Researcher: The starting design is a 94-residue minibinder against a DUF2249 domain-containing protein from Micrococcales.

Target: MSSEAALPDPVDDSGSLDLDVRTLPHGARHDVIFARLQALADGETFVIRNDHDPKPLRYQTEALWPGAFEWTYLEAGPLQWRVAITRAD

Starting design: MPPLKREKISEKDIEEIVKIVDENKEEYGLNVKISDLRNAMLRGKKTGKISFFKEKDDIYVIAKDGNTTYIVYIDRKTGEVFAPPDPSEYASLV

Predicted complex (target, then binder):
């Protein structure tokens, strides 16, 4: 048996779960995003990539499900926003 | 991140929001009927089917009126106003 003073593996932050909102068909964006949010398991995270701050979405989710989601800005503009949305309960 | 704070909407708030939407509808290509928006917010206030967030830099309201949902978003930093007449237009807000 051996133990190594190993460097940890690099954190994979590739955003493999990123949903780039601009790639969704017009008219389907709201439904797709809401379906993904409602499908999140407790503690699971869904990342949105957008070319603007998705504040209207944040207000709407808080209005519909108060306190259910935690928002963490991974990247906050000015050219790109990446926001991690985690189910908090 | 601090949680968003829902606030109790007043009739004065409704009139201010309606005025902002009306004054900006041509610039931002809004096609909401102002009377429908006002009445939906008034009814939502009475029934409790309205959510109102007034922050330093923006205002958001969502009012459910029967089967129709009205949303207003005002970005006070840029002056942008969004107020779609029906839920199918919400995709542009995301």
């Amino acid at each position: 048996m051996s133990s190594e003073a190993a460097l940890p593996d690099p954190v994979d932050d590739s955003g493999s779960l990123d949903l780039d909102v601009r790639t969704l068909p017009h008219g389907a964006r709201h439904d797709v995003i809401f379906a993904r949010l409602q499908a999140l398991a407790d503690g699971e995270t869904f990342v949105i990539r957008n070319d603007h701050d998705p504040k209207p979405l944040r207000y709407q989710t808080e209005a519909l499900w108060p306190g259910a989601f935690e928002w963490t800005y991974l990247e906050a503009g000015p050219l790109q926003w990446r926001v991690a949305i985690t189910r908090a309960d | 991140m601090p949680p968003l704070k829902r606030e109790k909407i007043s009739e004065k708030d409704i009139e201010e929001i309606v005025k902002i939407v009306d004054e900006n509808k041509e610039e931002y290509g809004l096609n909401v009927k102002i009377s429908d928006l006002r009445n939906a917010m008034l009814r939502g206030k009475k029934t409790g089917k309205i959510s109102f967030f007034k922050e330093k830099d923006d205002i958001y309201v969502i009012a459910k009126d029967g089967n129709t949902t009205y949303i207003v978003y005002i970005d006070r930093k840029t002056g942008e106003v969004f107020a779609p007449p029906d839920p199918s237009e919400y995709a542009s807000l995301v």

How does it sit?

Modeller: Every structure and binding effect here is a computational prediction, with no experimental measurement behind it. The binder's strands lie against a target helix, with binder Phe53, Glu55, Asp58, Tyr60 and Tyr73 gathered around target Tyr59. The binder's N-terminal loop follows the same helix past target Arg58 and Glu62, while its C-terminal loop reaches target Gly27, His30 and Ile33.

Researcher: Take each binder mutant against the best design so far. Does valine 94 to proline make a better binder?

Modeller: No, it is predicted to be little different, so valine stays. At the binder's tip, Val94 rests against target Val21, Ile33 and Leu57, and its backbone hydrogen-bonds to Asn50 and His52. With proline the pose shifts, and the backbone bonds to target Arg87 instead. New contacts from binder Pro85 and Pro87 may compensate.

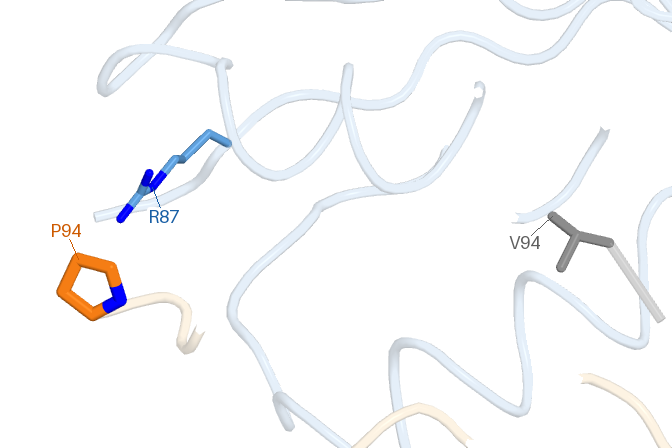
Valine 94 to proline near target Arg87, with the old binder laid onto the new pose, the old side chain gray, the new orange and target residues blue. Here and below, any dashes link polar atoms that lie close in one sampled model; the description keeps to bonds found in a majority of the models.

Researcher: With tyrosine 60 to leucine, does the binder become less sticky?

Modeller: Yes, less sticky in the prediction. Tyr60, on the binder's second strand, contacts target Pro56, Tyr59 and Gln60. The mutant has no reliable pose, perhaps because leucine cannot cover the helix as a ring does.

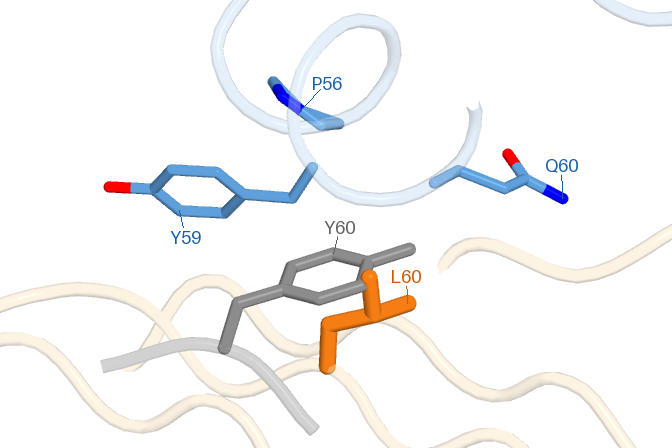
Tyrosine 60 to leucine, overlaid on the earlier pose beside target Pro56, Tyr59 and Gln60.

Researcher: Would phenylalanine 53 to valine be a step backward?

Modeller: Yes, predicted binding worsens. This first-strand ring spans target Tyr59, Glu62 and Ala63. Valine is probably too short to do so, though the mutant's placement is uncertain.

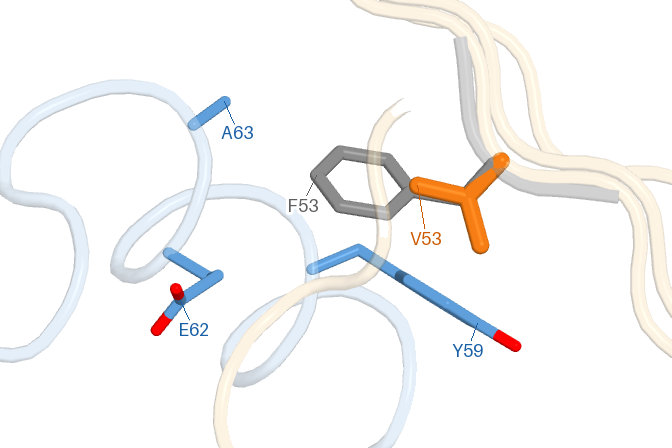
Phenylalanine 53 to valine, overlaid on the earlier pose beside target Tyr59, Glu62 and Ala63.

Researcher: Is the leucine 4 to proline mutant a stronger binder?

Modeller: Yes, stronger as modelled, and it becomes the best design so far. Both residues touch target Arg58, Tyr59 and Glu62, but compact proline may steady the loop. Elsewhere, binder Met1 gains a backbone hydrogen bond with target Trp71, and binder Glu55 now bonds to target Tyr59.

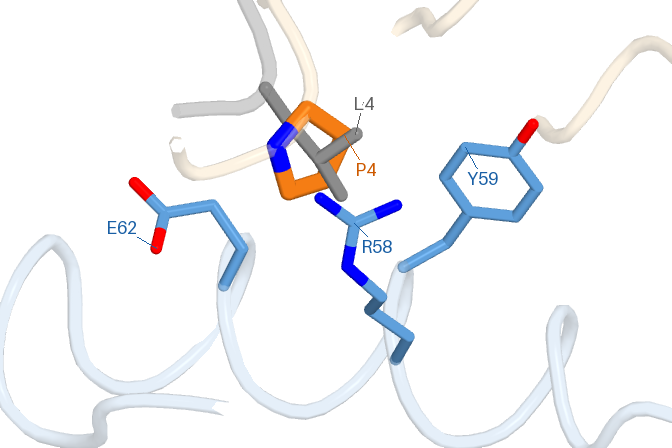
Leucine 4 to proline, with target Arg58, Tyr59 and Glu62.

Researcher: Give me a call on arginine 6 to valine: keep, cut, or indifferent?

Modeller: Cut; predicted binding worsens sharply. From the binder's N-terminal loop, Arg6 hydrogen-bonds to the backbone of target Ala63. The mutant cannot be placed reliably, so its contacts offer no explanation.

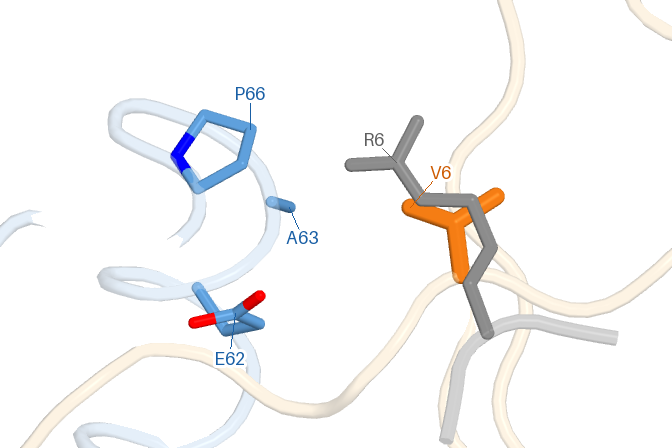
Arginine 6 to valine, overlaid on the earlier pose beside target Glu62, Ala63 and Pro66.

Researcher: Does glutamate 55 to tyrosine improve the binder?

Modeller: No, it is predicted to be far worse. On the binder's first strand, Glu55 forms a salt bridge with target Lys55 and both touches and hydrogen-bonds to Tyr59. A bulky ring may crowd that spot, but there is no dependable pose to show it.

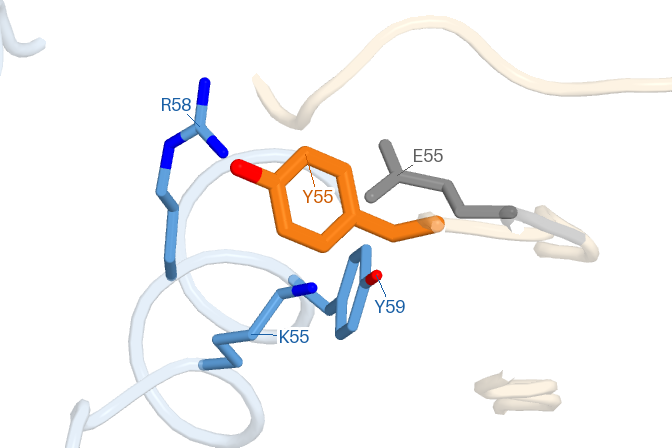
Glutamate 55 to tyrosine, overlaid on the earlier pose beside target Lys55, Arg58 and Tyr59.

Researcher: With alanine 91 to aspartate, is the binder less sticky?

Modeller: No, it is predicted to be far stickier, and the mutation is carried forward. Alanine, in the C-terminal loop, only touches target Gly27. Aspartate also leans on target Arg29 and hydrogen-bonds to the backbone of Gly27, Arg29 and His30. A target helix begins there, and its exposed backbone NH groups likely suit a negative carboxylate. Binder Leu93 also gains a backbone bond with target Leu57.

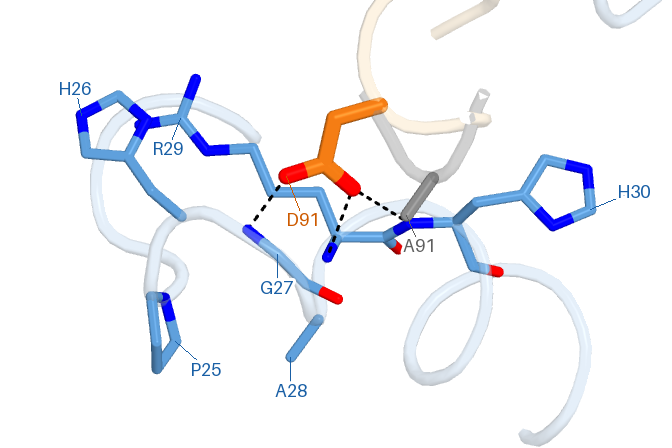
Alanine 91 to aspartate, with target Pro25 through His30.

Researcher: Would phenylalanine 53 to tyrosine set the binder back?

Modeller: Yes, computed binding worsens. The ring keeps its neighbours and adds a hydrogen bond to the backbone of target Ala63, while binder Arg6 loses its bond to target Glu62. The hydroxyl may be costly to accommodate, though these contacts don't settle the cause.

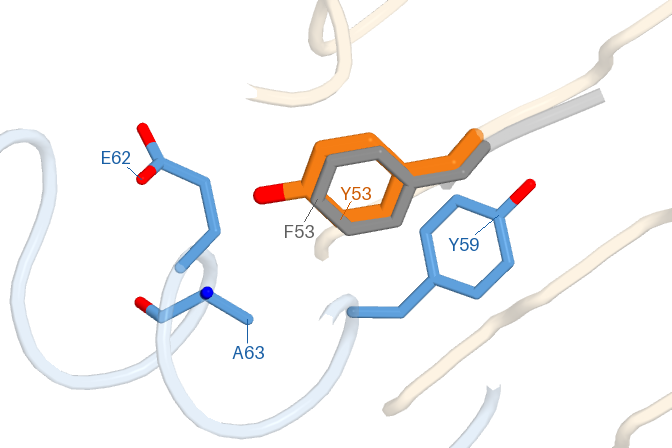
Phenylalanine 53 to tyrosine, with target Tyr59, Glu62 and Ala63.

Researcher: Is the proline 4 to arginine mutant stronger?

Modeller: No, it is expected to bind more weakly. Proline's packing against target Arg58, Tyr59 and Glu62 gives way to a positive charge near Arg58, which probably repels it. Binder Met1 also loses its bond with target Trp71.

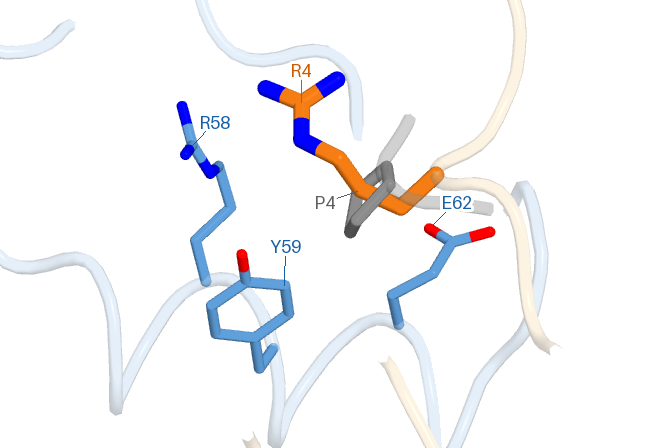
Proline 4 to arginine, with target Arg58, Tyr59 and Glu62.

Researcher: Arginine 6 to tyrosine together with aspartate 91 to asparagine: keep, cut, or indifferent?

Modeller: Cut; modelled binding is much worse. Beforehand, binder Arg6 bonds to the target backbone at Glu62 and Ala63, and binder Asp91 at Gly27, Arg29 and His30. The mutant loses both charges and has no trustworthy pose. Neither mutation can be blamed alone.

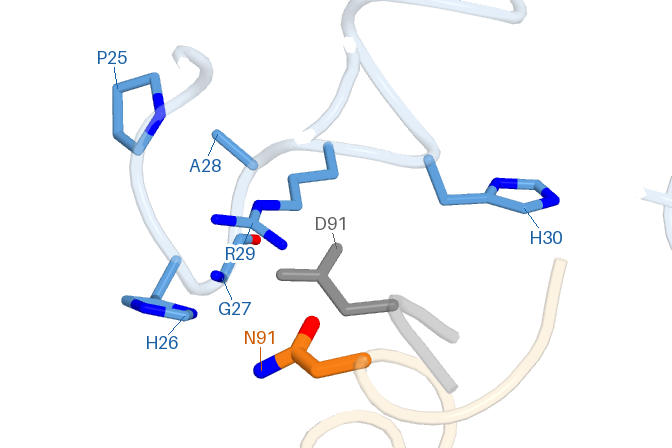
Aspartate 91 to asparagine, overlaid on the earlier pose beside target Pro25 through His30.

Researcher: Do methionine 1 to glycine and tyrosine 60 to phenylalanine together make a better binder?

Modeller: Yes, by prediction they do, and both are carried forward. Glycine gives up methionine's contacts with target Arg58, Trp71 and Tyr73 for a backbone hydrogen bond to Arg58. Phenylalanine keeps a ring against target Tyr59 and Gln60 but leaves Pro56. Either mutation, or both, could account for the gain.

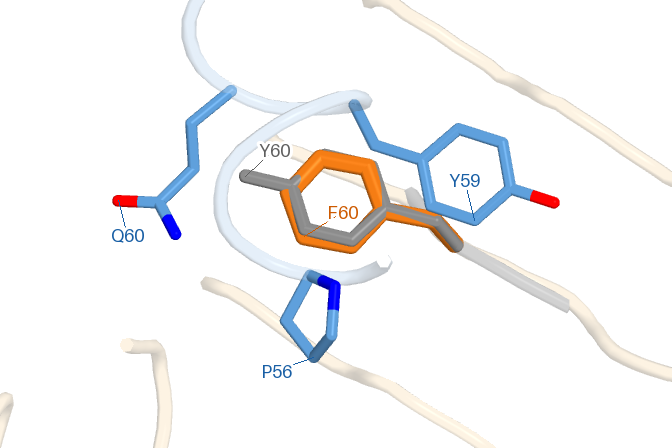
Tyrosine 60 to phenylalanine, with target Pro56, Tyr59 and Gln60.

Researcher: Does isoleucine 62 to methionine make the binder less sticky?

Modeller: No, stickier as computed, making this the best design so far. Isoleucine, on the second strand, only grazes target Ala63. Methionine settles against both Ala63 and Leu64, so its longer, flexible chain probably reaches this nonpolar patch better.

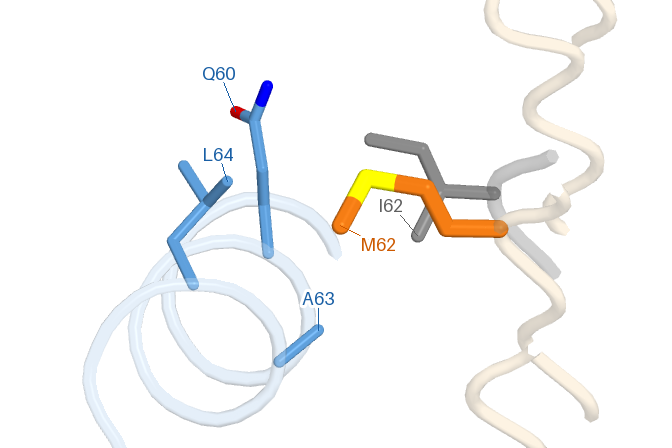
Isoleucine 62 to methionine, with target Gln60, Ala63 and Leu64.

Researcher: Would leucine 93 to phenylalanine be a step backward?

Modeller: Yes, binding is predicted to worsen. This loop residue keeps its contact with target Pro56 and its backbone bond with Leu57 but loses His30. Neighbouring binder Val94 gains target Val21 while losing Arg29, His30 and Leu57, suggesting that the ring displaces the tail.

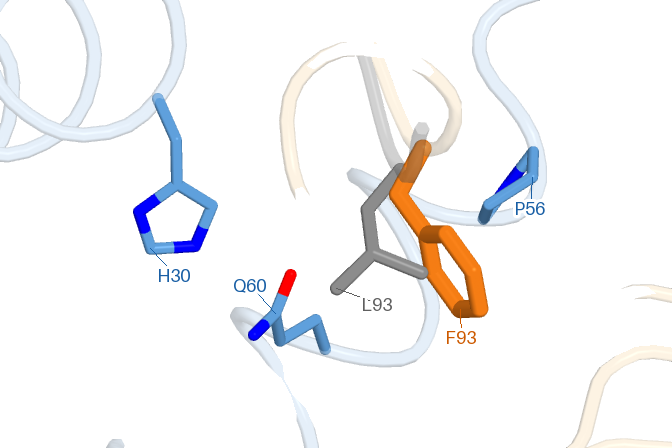
Leucine 93 to phenylalanine, with target His30, Pro56 and Gln60.

Researcher: Is the proline 4 to valine mutant a stronger binder?

Modeller: No, it is expected to bind about as well, so proline stays. Valine meets the same target residues, Arg58, Tyr59 and Glu62, although binder Gly1 and Pro3 lose contacts. A compact nonpolar side chain seems sufficient.

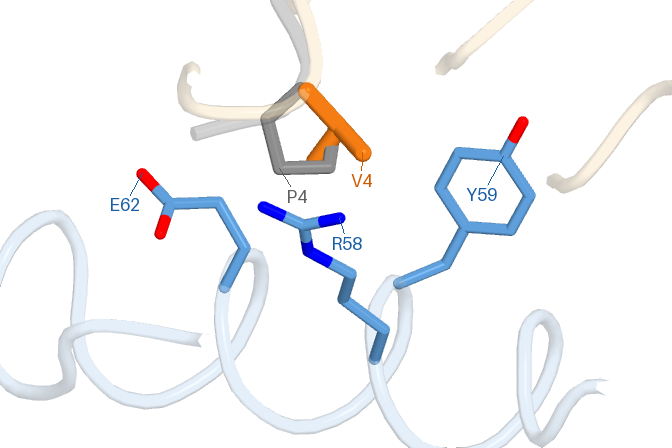
Proline 4 to valine, with target Arg58, Tyr59 and Glu62.

Researcher: Your call on arginine 6 to glutamate: keep, cut, or indifferent?

Modeller: Indifferent; predicted binding is about flat, and arginine stays. Glutamate loses the bond to target Glu62's backbone and makes no lasting contact, so that bond looks dispensable here. Given valine's result, this loop may simply prefer a flexible, polar residue.

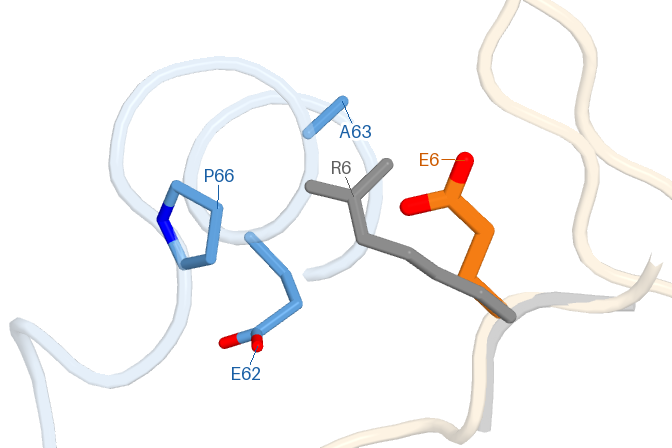
Arginine 6 to glutamate, with target Glu62, Ala63 and Pro66.

Researcher: Does phenylalanine 60 to serine make a better binder?

Modeller: No, a worse one as modelled. Serine still touches target Tyr59 but loses Gln60, and binder Leu93 comes away from target His30 and Pro56. As with leucine, the missing ring is the likely cause.

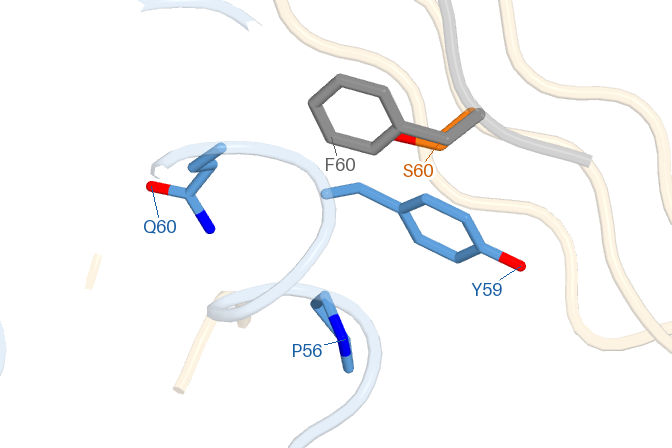
Phenylalanine 60 to serine, with target Pro56, Tyr59 and Gln60.

Researcher: With glutamate 55 to asparagine, does the binder become less sticky?

Modeller: No, about equally sticky in the prediction, and glutamate stays. Asparagine retains the hydrogen bond to target Tyr59 without the salt bridge to Lys55, suggesting that polarity matters more here than charge.

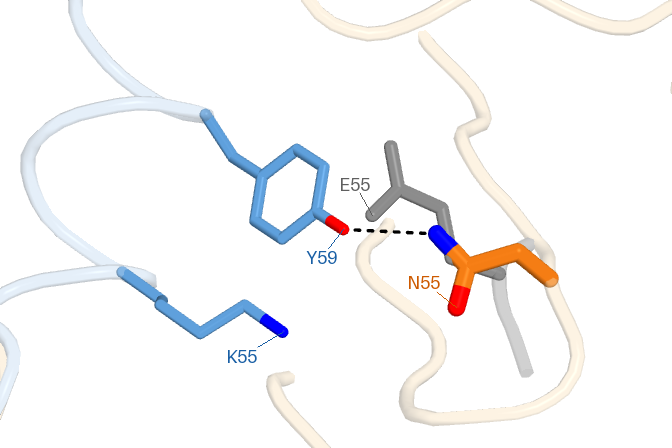
Glutamate 55 to asparagine, with target Lys55 and Tyr59.

Researcher: Which design is best overall?

Modeller: The one combining methionine 1 to glycine, leucine 4 to proline, tyrosine 60 to phenylalanine, isoleucine 62 to methionine and alanine 91 to aspartate. It is predicted to bind far better than the start, with a confidently modelled interface.

Its sequence: GPPPKREKISEKDIEEIVKIVDENKEEYGLNVKISDLRNAMLRGKKTGKISFFKEKDDIFVMAKDGNTTYIVYIDRKTGEVFAPPDPSEYDSLV

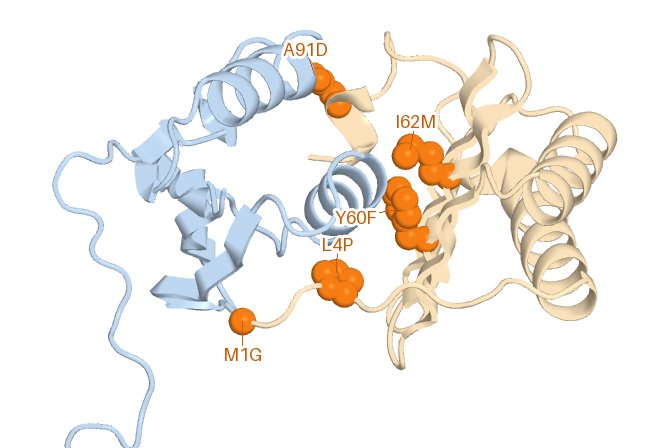
The final complex, with the target pale blue, the binder pale orange and side chains that differ from the start as orange spheres.

Researcher: What does this target want from a binder?

Modeller: Along the target helix around Tyr59, the predictions favor a binder with phenylalanine at 53, an aromatic ring at 60, methionine at 62 and a compact nonpolar residue at 4. Glutamate or asparagine serves at 55. Binder Asp58 and Tyr73 also meet this helix, but are untested.

At target Gly27 through His30, they strongly favor aspartate at binder position 91 to accept backbone hydrogen bonds, with leucine nearby at 93.

In the binder, they disfavor arginine at 4, valine at 6, valine or tyrosine at 53, losing the ring at 60, and bulky rings at 55 or 93.